Scientist: The target is glycine cleavage system protein H from Mycoplasmatota.

Target sequence: MKKIIKYLIIEKMTDKDQYWLRMTPEMQDDIGTVGYIQFKNTDKTELKENDEIMALEASKAVLTLKMPLDAKVVEWNKAVITKPALVSSHKDEENWIMIISDINADVFSKLEDF

Starting minibinder: SIQEERREVLEELEDEIEEAEEELEELKEEYGEDADDEVLIYVYRGGRPYVVRVADFGVMVLRPN

Colleague: All structures and binding changes here are computed predictions, unconfirmed by measurement.

Scientist: What happens to affinity with leucine in place of the binder's Arg6 and arginine in place of Leu10?

Colleague: Predicted affinity rises sharply, and this design becomes the parent sequence. In helix 1, Leu6 gives up arginine's hydrogen bonds to the backbone of target Ala58, Ser59 and Lys60 but still rests against Ala61 and Val62, a nonpolar patch that plausibly suits it. Arg10 only grazes the target, as Leu10 did, while binder Val61 gains packing against target Val62. Neither substitution can be credited alone.

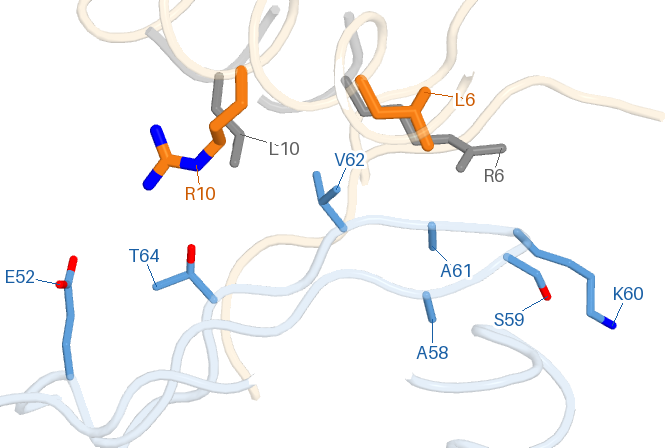
Leucine replaces Arg6 and arginine replaces Leu10 near target Ala61, Val62 and Thr64, with old side chains gray, new ones orange and target residues blue. Throughout, dashed lines are the polar contacts of just the one model drawn; some don't hold up in repeat predictions, and the text doesn't count them.

Scientist: Is binding worse with aspartate in place of Arg7?

Colleague: Yes, it is predicted to be worse. This helix 1 arginine forms a salt bridge with target Glu57, whereas aspartate puts two negative charges together, which probably repel.

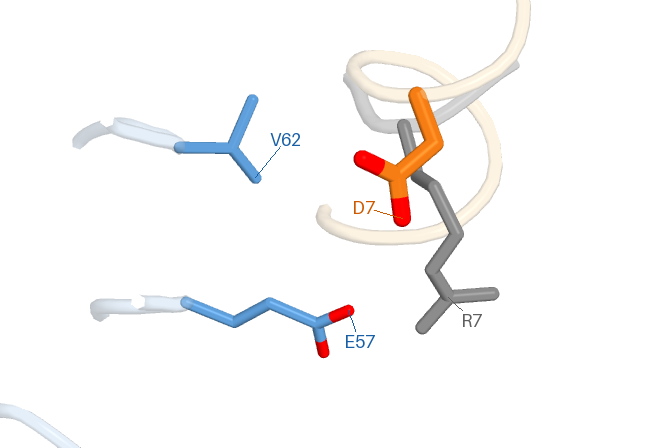
Aspartate replaces Arg7 near target Glu57 and Val62.

Scientist: Characterise the effect of threonine in place of Val61.

Colleague: Very unfavourable: modelled binding suffers badly. Val61, in strand 3, pairs backbones with target Val62 and packs against it. The variant cannot be placed reliably on the target. Threonine is similar in shape, so its polar hydroxyl may be the problem.

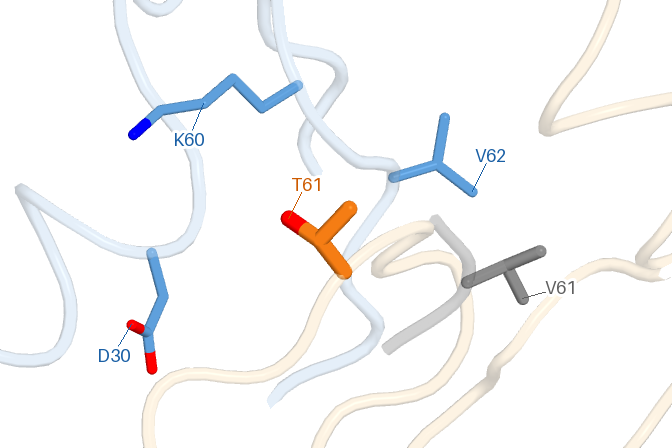
Threonine replaces Val61, overlaid on the earlier pose near target Lys60 and Val62.

Scientist: Is glutamine in place of Gly58, with glutamate in place of Met60, an upgrade?

Colleague: No, it's a steep predicted downgrade, with no dependable bound structure. In the parent sequence's strand 3, Gly58 skims the target, while Met60 lies against target Asp30, Ile31, Ala61 and Leu63. Glutamate may be unwelcome beside an acid and nonpolar groups, though glutamine could also contribute.

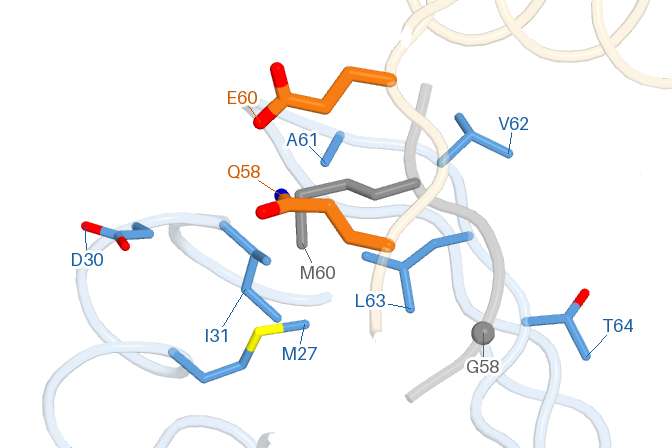
Glutamine replaces Gly58 and glutamate replaces Met60 near target Asp30, Ile31 and Leu63.

Scientist: What would you anticipate from leucine in place of Val59 and valine in place of Met60?

Colleague: A large decline in computed binding. Val59 pairs backbones with target Thr64, but the variant's placement is too uncertain to show what survives. A short, branched valine may not reach the surface Met60 covers, although either substitution could be responsible.

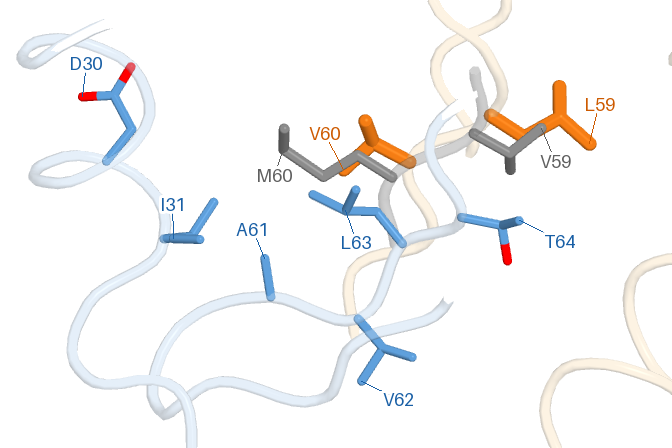
Leucine replaces Val59 and valine replaces Met60 near target Ile31, Leu63 and Thr64.

Scientist: I'm tempted to drop tryptophan in place of Phe57. Would I miss a better binder?

Colleague: No, it is expected to bind about the same, so Phe57 stays. At this loop position, both rings contact target Lys6, Tyr7, Met27 and Leu63, and the backbone hydrogen bond to target Lys66 persists. The larger ring apparently fits without adding anything.

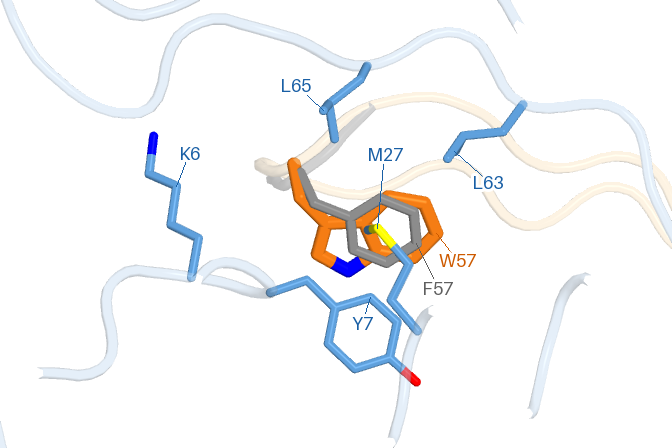
Tryptophan replaces Phe57 near target Tyr7, Met27 and Leu63.

Scientist: How does affinity respond to methionine in place of Glu21 and phenylalanine in place of Met60?

Colleague: Predicted affinity falls steeply, and no trustworthy complex emerges. Methionine cannot keep the salt bridge from helix 1 to target Lys66, and a rigid ring may fit poorly where flexible Met60 sat. Their effects cannot be separated.

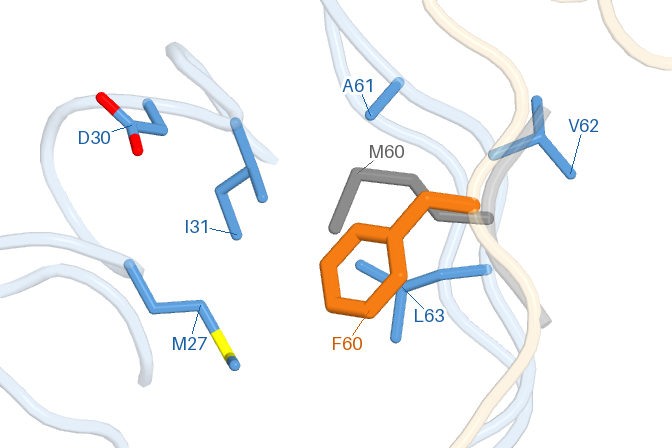
Phenylalanine replaces Met60 near target Asp30, Ile31 and Leu63.

Scientist: Does tryptophan in place of Arg7 make a worse binder?

Colleague: No, it is predicted to bind better and becomes the parent sequence. The salt bridge goes, but Trp7 hydrogen-bonds to target Glu57 and lies across Ala55, Glu57 and Val62. That broader packing probably outweighs the lost charge. Binder Gln3 also gains contact with target Val62, and binder Arg10 a hydrogen bond to target Thr64.

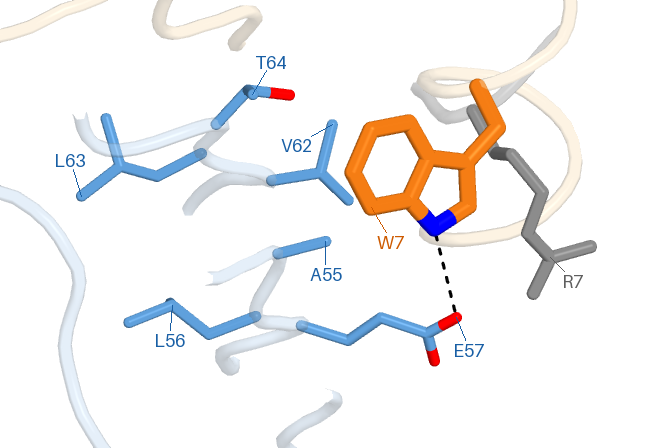
Tryptophan replaces Arg7 near target Ala55, Glu57 and Val62.

Scientist: How would you characterise histidine in place of Gln3 with valine in place of Phe57?

Colleague: Strongly unfavourable for predicted binding. His3, in helix 1, keeps glutamine's contacts and adds a hydrogen bond to target Glu57. Val57 loses target Leu63 but touches others, including Leu8, Met27 and Leu65. These contacts don't explain the loss or identify its source.

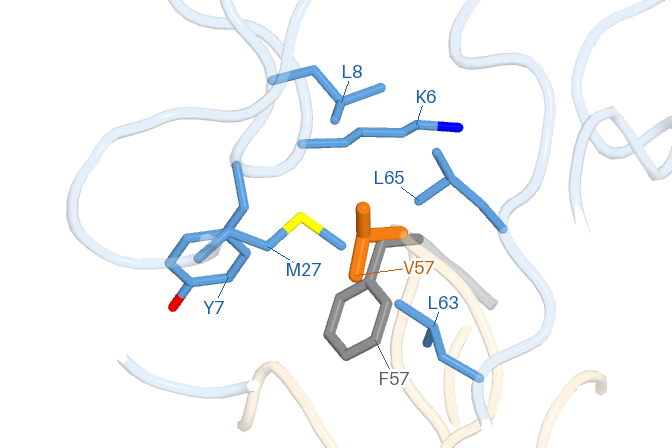
Valine replaces Phe57 near target Tyr7, Leu8, Met27 and Leu65.

Scientist: Is arginine in place of Trp7, with leucine in place of Met60, an upgrade?

Colleague: No, it's a large modelled downgrade. Arg7 regains the salt bridge to target Glu57 but forfeits tryptophan's packing. Leu60 keeps target Ala61 and trades target Tyr7 for Leu63. Undoing the earlier gain likely explains part of the decline, and leucine may add to it.

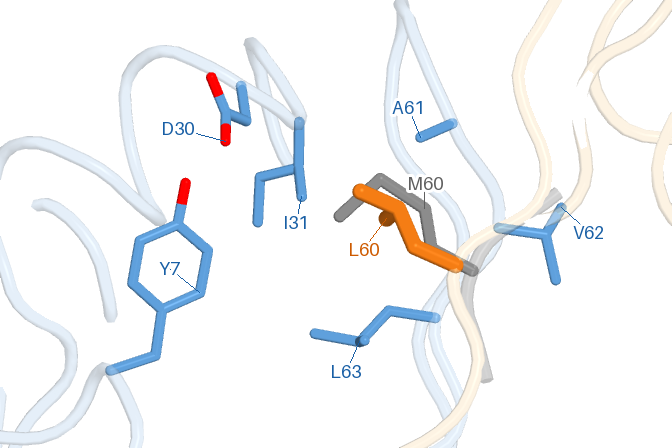
Leucine replaces Met60 near target Tyr7, Ala61 and Leu63.

Scientist: What would you expect from aspartate in place of Leu6?

Colleague: A severe decline in predicted binding. Asp6 keeps target Val62 but loses Ala61, and a charge is probably costly on that nonpolar patch. A new backbone hydrogen bond between binder Arg63 and target Lys60 does not compensate.

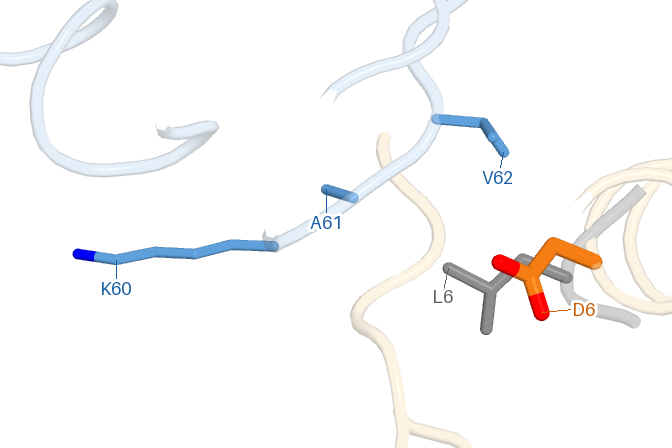
Aspartate replaces Leu6 near target Ala61 and Val62.

Scientist: Would skipping leucine in place of Phe57 mean missing a better binder?

Colleague: No, skip it; computed binding drops greatly. Phe57 rests on target Tyr7 and Leu63 in the parent sequence, while the leucine design finds no convincing placement. Being hydrophobic seems insufficient here.

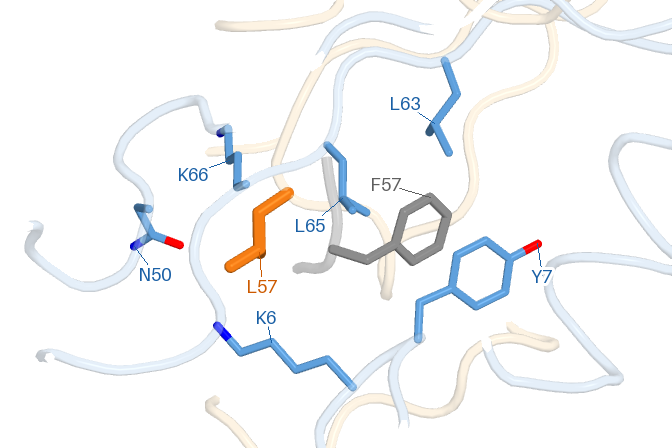
Leucine replaces Phe57, overlaid on the earlier pose near target Tyr7 and Leu63.

Scientist: What happens to affinity with asparagine in place of Gly58?

Colleague: Predicted affinity falls. Glycine only brushes target Thr64 and Lys66, whereas asparagine hydrogen-bonds to the backbone of target Lys6, which also gains a salt bridge with binder Asp37. However, binder Phe57 loses its packing on target Tyr7 and Leu63, and binder Arg10 its bond to target Thr64. The rearrangement seems to cost more than it gains.

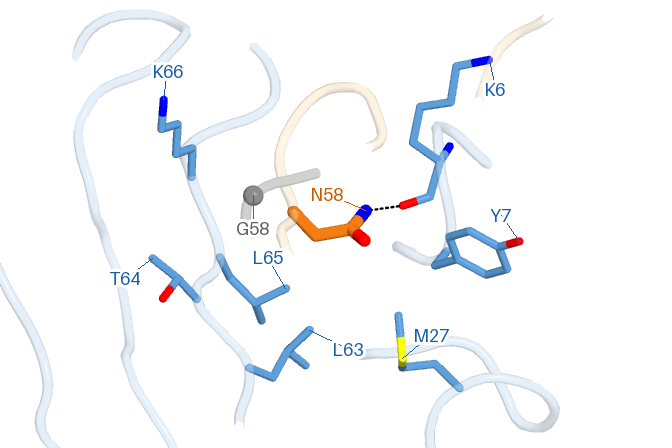
Asparagine replaces Gly58 near target Lys6, Tyr7 and Thr64.

Scientist: Is binding worse with glycine in place of Phe57?

Colleague: Yes, it is modelled as worse. The backbone bond to target Lys66 remains, but the ring's packing disappears. New contacts, including a salt bridge from binder Asp56 to target Lys6, may explain why glycine costs less than leucine.

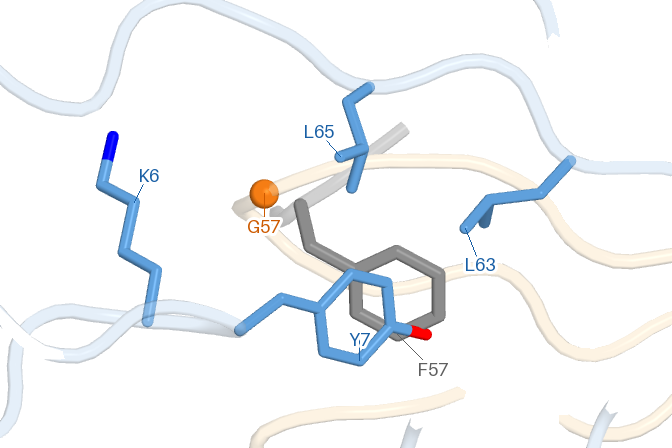
Glycine replaces Phe57 near target Lys6, Tyr7 and Leu63.

Scientist: Characterise tyrosine in place of Val59 with histidine in place of Met60.

Colleague: Highly unfavourable: expected binding suffers greatly, and the bound arrangement is uncertain. In the parent sequence, Val59 pairs with target Thr64, and Met60 touches target Tyr7 and Ala61. Either new ring might disturb that stretch of strand.

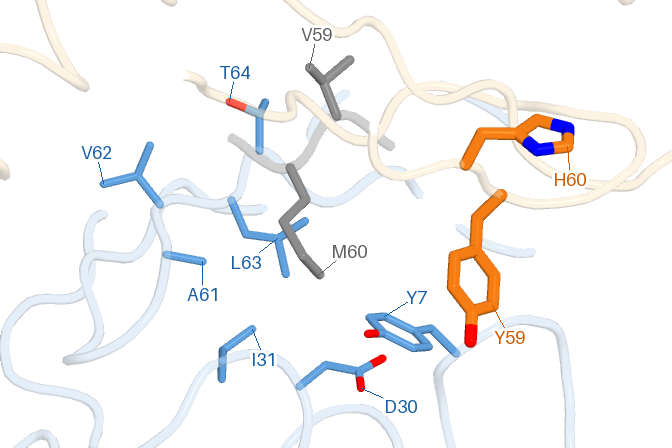
Tyrosine replaces Val59 and histidine replaces Met60, overlaid on the earlier pose near target Tyr7, Ala61 and Thr64.

Scientist: Is phenylalanine in place of Leu62 an upgrade?

Colleague: Yes, it's a predicted upgrade and joins the parent sequence. This strand 3 position contacts target Ala61 with either side chain, while binder Met60 loses that contact. Neighbouring binder Arg63 now pairs backbones with target Lys60 and packs against it, so the benefit may come from extended strand pairing.

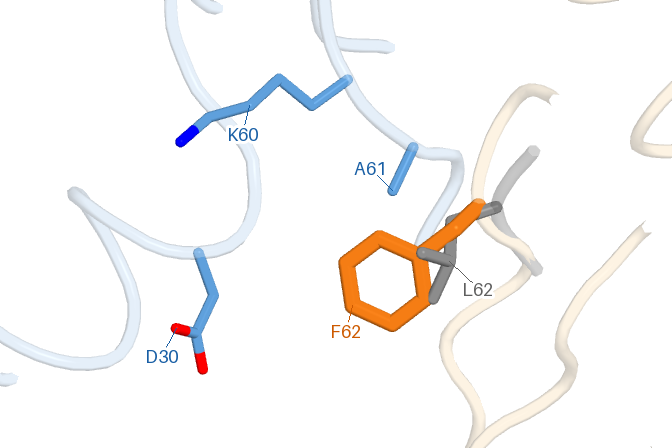
Phenylalanine replaces Leu62 near target Lys60 and Ala61.

Scientist: What do you anticipate from asparagine in place of Leu6?

Colleague: A large decline in modelled binding. Like aspartate, Asn6 keeps target Val62 and loses Ala61. Binder Arg63 also loses its hold on target Lys60. Asparagine is neutral, which suggests that lost nonpolar packing matters even without a charge.

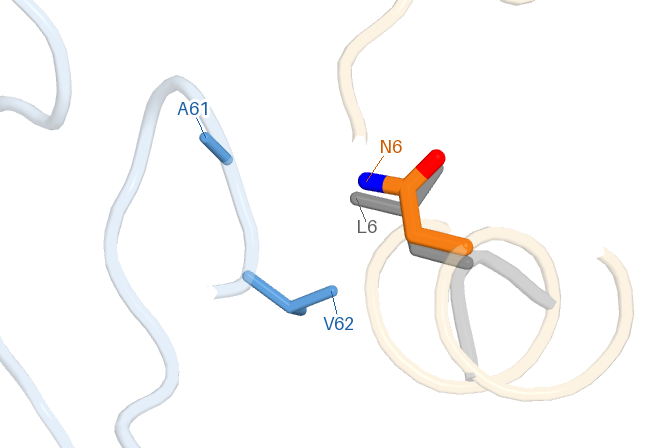
Asparagine replaces Leu6 near target Ala61 and Val62.

Scientist: Which design is best overall?

Colleague: The one carrying Leu6, Trp7, Arg10 and Phe62, which is predicted to bind far better than the start.

Its sequence: SIQEELWEVREELEDEIEEAEEELEELKEEYGEDADDEVLIYVYRGGRPYVVRVADFGVMVFRPN

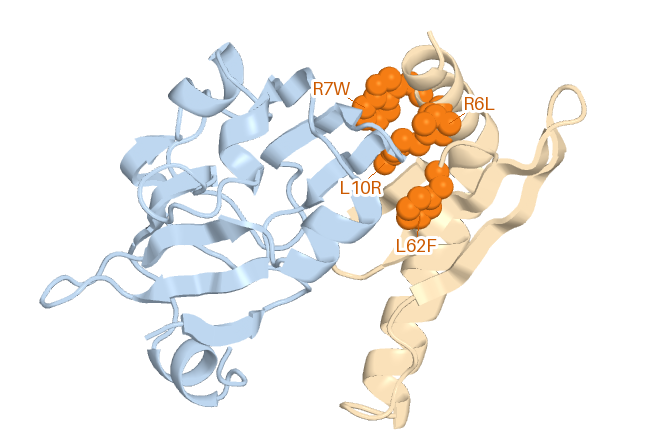
The final complex shows the target in pale blue, the binder in pale orange and the substituted side chains as orange spheres.

Scientist: What does this target want from a binder?

Colleague: The predictions favour backbone pairing from binder Phe57, Val59, Val61 and Arg63 to target Lys66, Thr64, Val62 and Lys60, respectively. Along that binder segment they prefer an aromatic ring at 57, glycine over asparagine at 58, nonpolar valine at 61 and phenylalanine at 62. Met60 looks worth keeping, though it is only ever replaced alongside another residue. On helix 1, they favour leucine at 6 against target Ala61 and Val62, and tryptophan at 7, which both packs and hydrogen-bonds at target Glu57.

They disfavour small polar or acidic side chains at binder position 6, an acid at 7, threonine at 61 and loss of the ring at 57.